User: The target is a transglycosylase SLT domain-containing protein from Burkholderiaceae: MEDQGFEACVVQAEAKYAVPSCILRAVHEVESSGNLNPGIVRSNRNGTKDYGVTQINTVWTNYFQRNFGISASQFANNACLAVNGAAYIIRYEINASGDFWTGVGRYHSRTPGEHDRYVRKVATQAQRFGCLIR
The starting binder is a nanobody: QLQLVESGGGLVQAGGSLRLSCTASGSSNIMGWFRQGPGKEREFVAYILLHDGSTYYADSVKGRFTISRDNAKNTLYLQMNSLKSEDTAVYYCAASLDGNPIEYDVWGKGTRVTVSS

The two are predicted to dock like this:
Amino acid sequence: MEDQGFEACVVQAEAKYAVPSCILRAVHEVESSGNLNPGIVRSNRNGTKDYGVTQINTVWTNYFQRNFGISASQFANNACLAVNGAAYIIRYEINASGDFWTGVGRYHSRTPGEHDRYVRKVATQAQRFGCLIR
Amino acid sequence: QLQLVESGGGLVQAGGSLRLSCTASGSSNIMGWFRQGPGKEREFVAYILLHDGSTYYADSVKGRFTISRDNAKNTLYLQMNSLKSEDTAVYYCAASLDGNPIEYDVWGKGTRVTVSS
């Protein structure tokens, strides 16, 4: 079932952060199988958690709290906020690395094996959502 | 250019109620309330999506605060019930012109709420 409000959020996030909508949709698919349900929270072994439909980590939710006043609970309970948070992070990492796919992979991990596996998963889903992948 | 002006702050006893207002001089996509207590970081309180009226609340205020909008008056409200000392803060009205729920473009100057025990 299409969420018309969520689709508008994806388009707005693409415009704001210059991250293609097909990448945002791909990340959403990889992280939660396209789930839009509120309250998704997963715990990590190192004591951090991943929040919401785009699985934003505690390190980033702390950043958003400090800089924008937006809490982890809000990312867990708001899919529009979750996709905008993901777009923000991906743009930040693209700018920091100077490379599009390096930035996308860093959303998940800086560990080379995990980074590369994540990039492949996202690239596969992005083709399904209309991206041309090279 | 959008301007936001808050009103309705004041001193109130714990357990009491207060209603904040925010008048807007133009239109936006999202409007919300934030607050900053003494020595604390700014935190989200509530926002409303103006296209469909959907509301979202911080856990700390859910069930006690209600955000609402009078479209004819271009006015945002925050009804605050069962106030606690930890609700003491400067309350800010904010608007997102492009619908971004993270980066609000326009902020009011704030209105102070003090909850005494």
Where do they meet?

Advisor: At a mostly helical surface that includes the target's Lys16, Tyr17, Phe64, Phe68, Phe75 and Asn84, with Gly69 and Ile70 in a loop. Binder residues 98 to 103, in the CDR3 loop, lie against it, supported by framework residues. Numbering is sequential along each chain, without an antibody scheme. All structures and outcomes here are computed, and none is measured in an assay.

User: In the first trial, might changing binder asparagine 100 to aspartate be expected to give poorer binding?

Advisor: Yes, far poorer binding is expected. Asn100 hydrogen-bonds to the target's Tyr17 and Asn84. Aspartate adds a charge and removes a hydrogen-bond donor, which may matter, but the variant has no reliable pose to inspect.

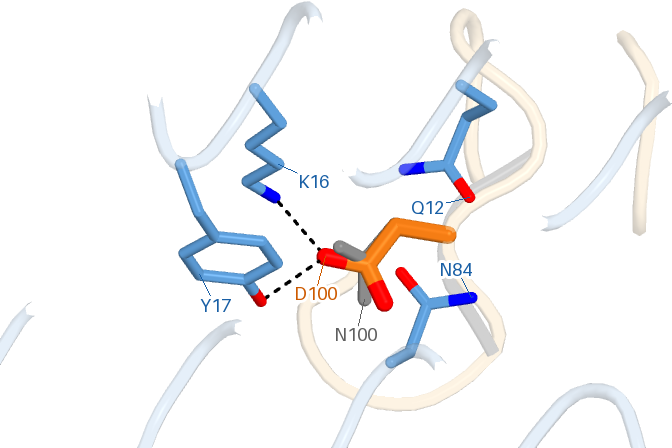
Asparagine 100 to aspartate, with the old side chain gray, the new one orange, and target Lys16, Tyr17 and Asn84 blue. Here and below, any dashes link polar atoms that lie close in one sampled model; the text follows the consensus of the predictions, so the two can differ.

User: Is predicted binding gained or reduced with glutamate 103 to histidine?

Advisor: Sharply reduced. Glu103 rests against the target's Tyr17 and Phe68. With histidine the binder cannot be placed with confidence, so the cause is unclear.

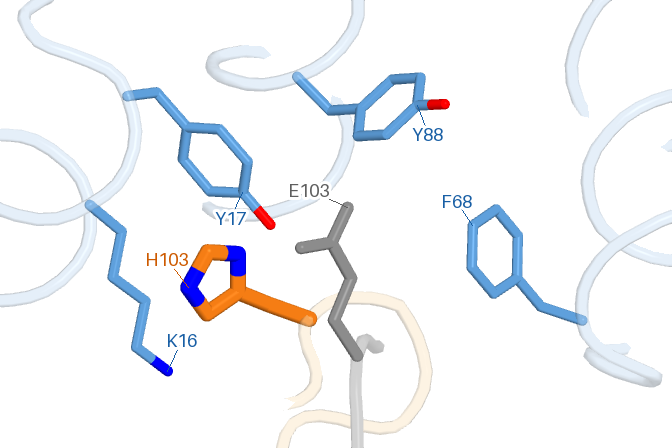
Glutamate 103 to histidine, near target Tyr17 and Phe68.

User: Would glutamate 103 to aspartate make modelled binding weaker or stronger?

Advisor: Much weaker, most likely. No dependable pose emerges. Aspartate keeps the charge but is one carbon shorter, so it may fail to reach the target's Tyr17 and Phe68.

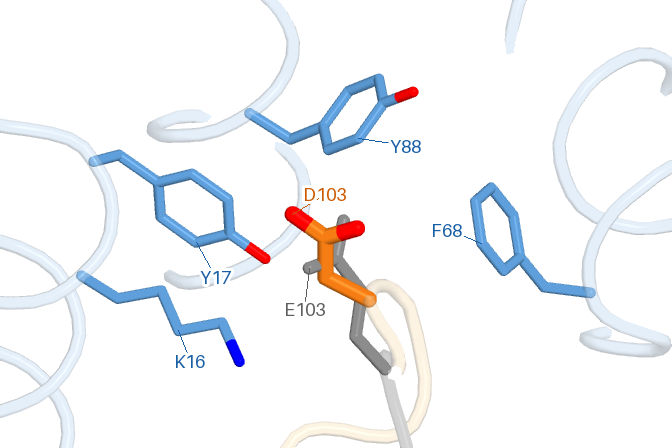
Glutamate 103 to aspartate, near target Tyr17 and Phe68.

User: Would tyrosine 47 to alanine, together with aspartate 98 to asparagine, hurt the binder's predicted grip?

Advisor: Yes, it is expected to weaken greatly. Framework Tyr47 hydrogen-bonds to target Asn78, and Asp98 forms a salt bridge with target Lys16. The changes remove the hydroxyl and the charge behind those contacts, and the pose becomes uncertain. Neither can be blamed alone.

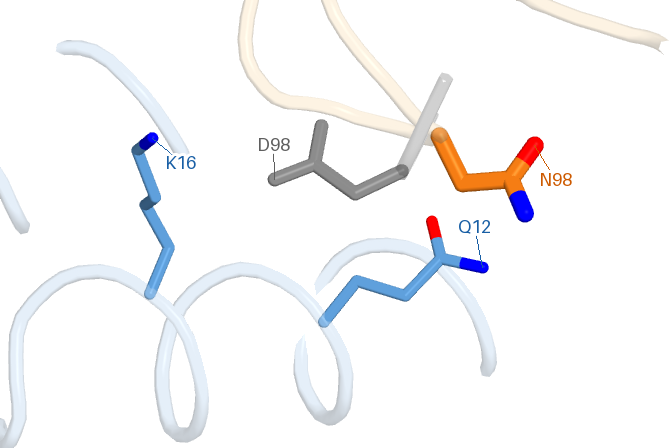
Aspartate 98 to asparagine, near target Gln12 and Lys16.

User: Might the aspartate 105 to glutamate variant be expected to bind more poorly?

Advisor: Yes, much poorer binding is predicted. Asp105 only grazes target Lys16, so the contacts do not explain why a slightly longer acid leaves the binder without a clear placement.

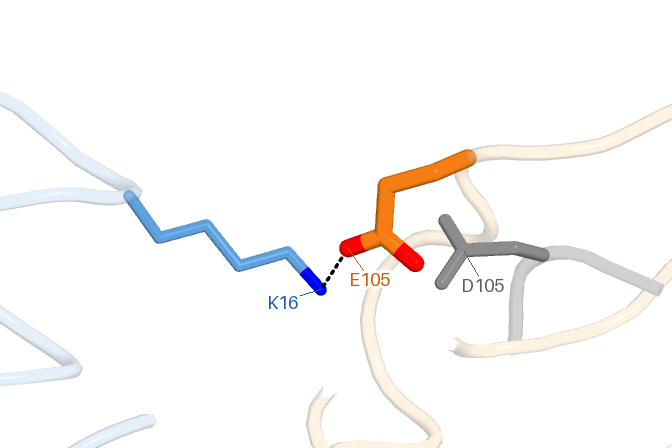
Aspartate 105 to glutamate, near target Lys16.

User: Is computed binding gained or reduced with tyrosine 56 to glutamate plus isoleucine 102 to histidine?

Advisor: Greatly reduced. Tyr56 leans on target Asn78, while Ile102 sits among the target's Phe64, Phe68, Phe75 and Asn84. Polar histidine may suit that greasy patch badly, but there is no trustworthy pose, and the two effects cannot be separated.

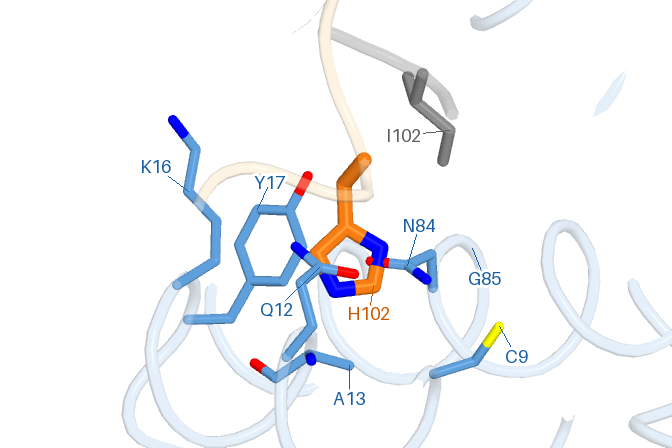
Isoleucine 102 to histidine, with the variant overlaid on the earlier pose and target Lys16, Tyr17 and Asn84 drawn.

User: Would isoleucine 102 to leucine give weaker or stronger predicted binding than the starting sequence?

Advisor: Far weaker, most likely. Leucine is similarly hydrophobic but branches farther from the backbone. That shape may fit the target's phenylalanines less well in this sequence, though the pose is too uncertain to tell.

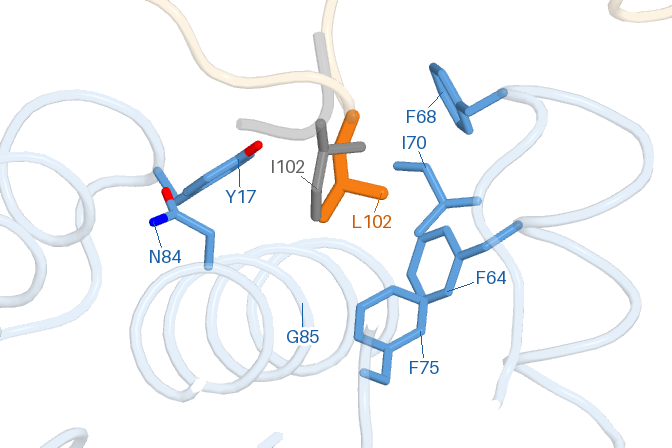
Isoleucine 102 to leucine, near target Phe64, Phe68 and Phe75.

User: Would combining asparagine 100 to aspartate with glutamate 103 to histidine hurt the modelled grip?

Advisor: No, it is predicted to improve it, and this variant becomes the parent sequence for further changes. Asp100 keeps the hydrogen bond to target Tyr17, lies against Asn84 and gains a salt bridge with Lys16. His103 meets target Lys16, where glutamate met Tyr17 and Phe68.

The binder also shifts. Its Glu41 leaves target Arg66, and its Arg42 and Phe44 lose hydrogen bonds to the target backbone. Phe44 now presses on target Phe68 and Gly69, and Tyr47 on Ile70. Each change is harmful alone, so perhaps the loop tolerates moving a negative charge better than adding or removing one.

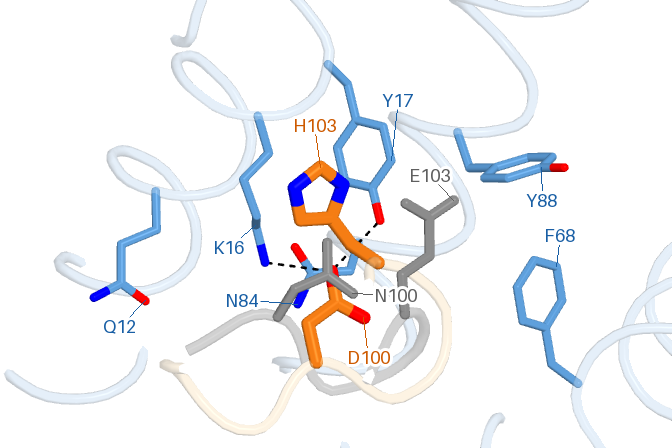
Asparagine 100 to aspartate and glutamate 103 to histidine, near target Lys16, Tyr17 and Asn84.

User: Might leucine 49 to valine be expected to give poorer binding?

Advisor: No, better binding is expected, and Val49 joins the parent sequence. Neither residue touches the target consistently. Binder Asp98 gains a contact with target Gln12, suggesting an indirect effect on how the loop sits.

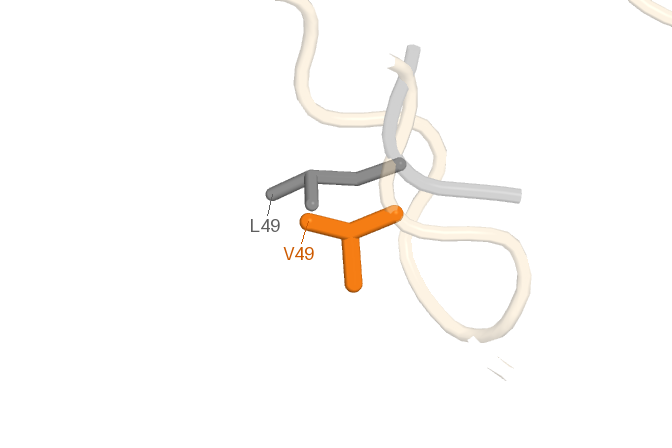
Leucine 49 to valine, with no target residue close enough to draw.

User: Is predicted binding gained or reduced with proline 101 to asparagine?

Advisor: Reduced, by a lot. Pro101 nestles against the target's Ile70 and Leu81, whereas the variant has no convincing pose. Asparagine probably sacrifices both nonpolar contact and the stiffness that proline gives a loop.

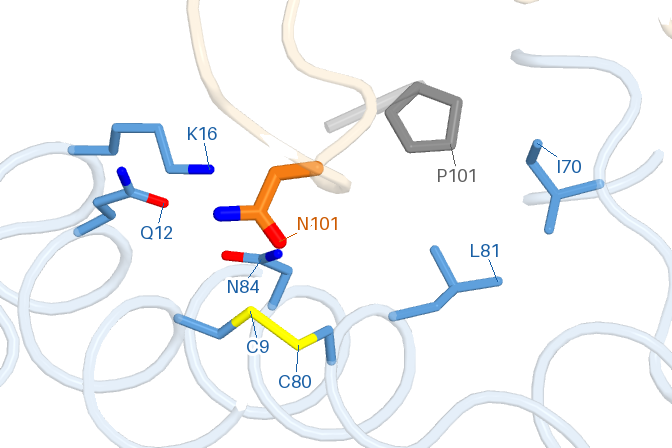
Proline 101 to asparagine, with the variant overlaid on the earlier pose near target Ile70 and Leu81.

User: On this parent sequence, would isoleucine 102 to leucine make modelled binding weaker or stronger?

Advisor: Stronger, most likely, and the change is kept. Leucine retains isoleucine's contacts with the target's Phe64, Phe68, Asn84 and Tyr88, and adds Ile70 and Phe75. The same change harms the starting sequence, so the shifted pose may be what lets its shape fit.

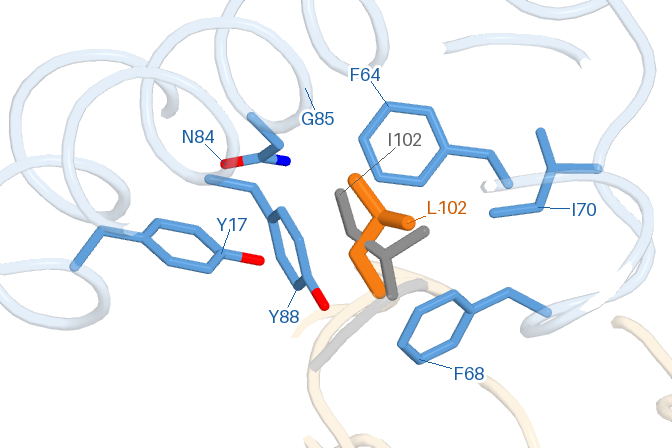
Isoleucine 102 to leucine, near target Phe64, Phe68, Ile70 and Tyr88.

User: Would returning histidine 103 to glutamate hurt the computed grip?

Advisor: Yes, a severe weakening is predicted. His103 lies against target Lys16, and without it the placement is unreliable. As in the first trial, positions 100 and 103 are both acidic, which may crowd too much negative charge into the loop.

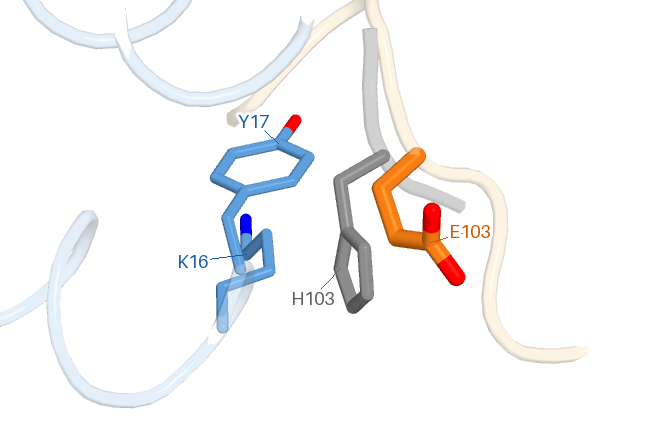
Histidine 103 to glutamate, near target Lys16 and Tyr17.

User: Might the tyrosine 56 to valine variant be expected to bind more poorly?

Advisor: Yes, poorer binding is expected. Tyr56, at the edge of CDR2, touches target Gln74, while valine touches Gly69. Binder Tyr47 gains target Ile70 but loses its hydrogen bond to Gln74, and Leu102 trades target Ile70 and Asn84 for Leu81. The losses seem to outweigh the gains.

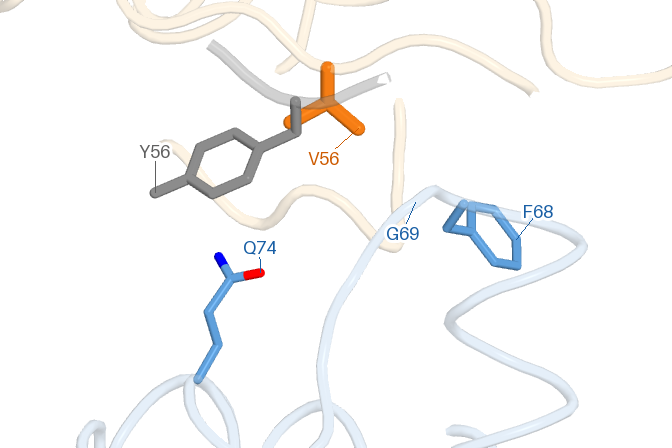
Tyrosine 56 to valine, near target Gly69 and Gln74.

User: Is predicted binding gained or reduced with tyrosine 56 to asparagine?

Advisor: Neither; it is about unchanged, so the parent sequence stays. Asparagine replaces the contact with target Gln74 by a hydrogen bond to the Gly69 backbone. Binder Tyr47 gains target Ile70, while Leu102 gains Leu81 but loses Ile70, Asn84 and Tyr88, perhaps cancelling the benefit.

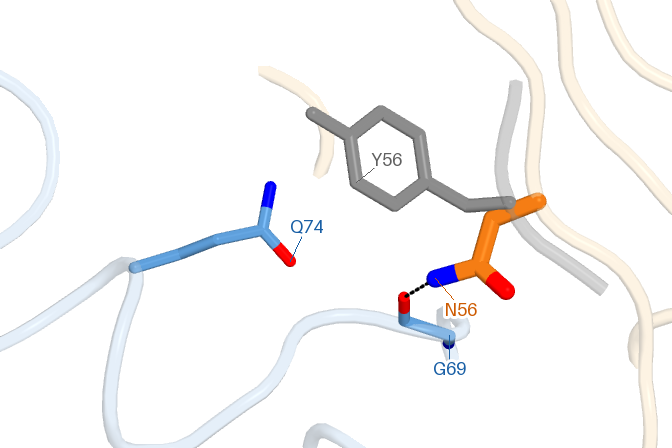
Tyrosine 56 to asparagine, near target Gly69 and Gln74.

User: Would tyrosine 56 to serine give weaker or stronger predicted binding than the parent sequence?

Advisor: Stronger, most likely, and Ser56 is carried forward. It too exchanges target Gln74 for a hydrogen bond to the Gly69 backbone, and binder Tyr47 settles against Gly69. Serine may be small enough to make that bond without costing Leu102 its contacts.

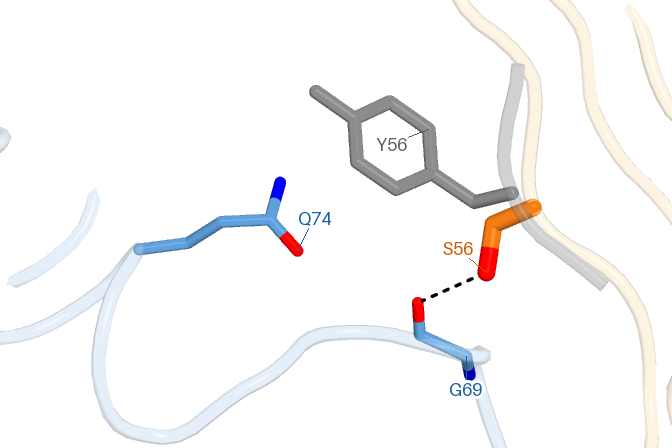
Tyrosine 56 to serine, near target Gly69 and Gln74.

User: Would tyrosine 47 to asparagine with aspartate 98 to threonine hurt the modelled grip?

Advisor: Yes, far weaker binding is expected. Tyr47 touches target Gly69 and hydrogen-bonds to Gln74, while Asp98 touches target Gln12 and pairs with Lys16. Losing the ring, the charge or both could explain why no credible pose remains.

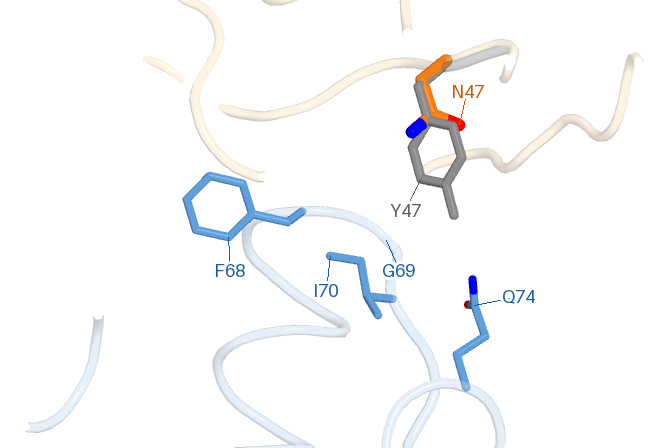
Tyrosine 47 to asparagine, with the variant overlaid on the earlier pose near target Gly69 and Gln74.

User: Might aspartate 100 to tyrosine be expected to give poorer binding?

Advisor: Yes, far poorer binding is predicted. Tyrosine still touches target Lys16 but loses the salt bridge, the Tyr17 hydrogen bond and the Asn84 contact. The binder shifts, its Asp98 no longer packing against target Lys16 nor its Pro101 against Leu81. A bulky, neutral ring appears ill suited to this polar spot.

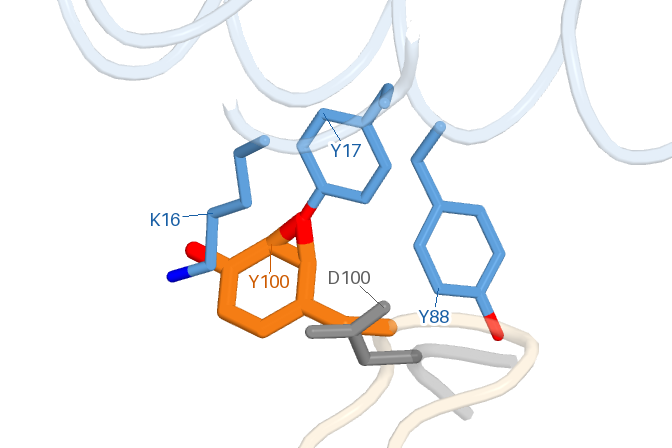
Aspartate 100 to tyrosine, with the old binder overlaid on the new pose near target Lys16, Tyr17 and Tyr88.

User: Which sequence ranks best overall?

Advisor: This one: QLQLVESGGGLVQAGGSLRLSCTASGSSNIMGWFRQGPGKEREFVAYIVLHDGSTSYADSVKGRFTISRDNAKNTLYLQMNSLKSEDTAVYYCAASLDGDPLHYDVWGKGTRVTVSS
It carries Val49, Ser56, Asp100, Leu102 and His103, and is predicted to bind far better than the start.

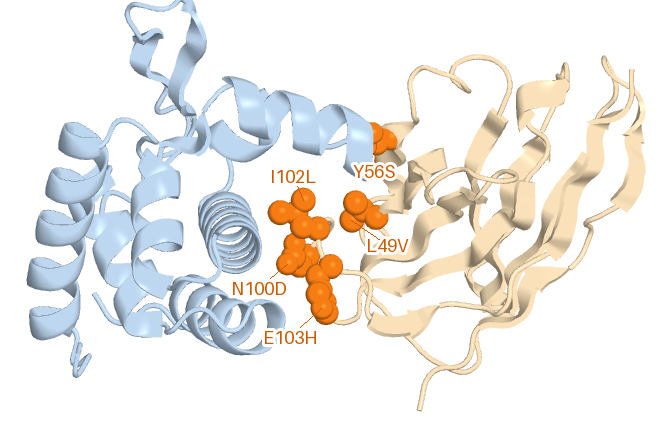
The final complex, with the target pale blue, the binder pale orange and the side chains that differ from the start as orange spheres.

User: What does this target want from a binder?

Advisor: The predictions favor a CDR3 that serves two patches. Around the target's Lys16, they favor short acids at binder positions 98 and 100, accompanied by histidine at 103. On the hydrophobic patch, they favor Pro101 against target Ile70 and Leu81, and Leu102 among the phenylalanines, though leucine helps only in the sequence already carrying Asp100, His103 and Val49. Binder Phe44, Tyr47 and a small hydrogen-bonding residue at 56 hold the target's loop around Gly69, while Val49 seems to help indirectly.

The predictions disfavor acids at both 100 and 103, a bulky ring at 100, asparagine at 101, valine at 56, a longer acid at 105, and replacing Tyr47 and Asp98 together.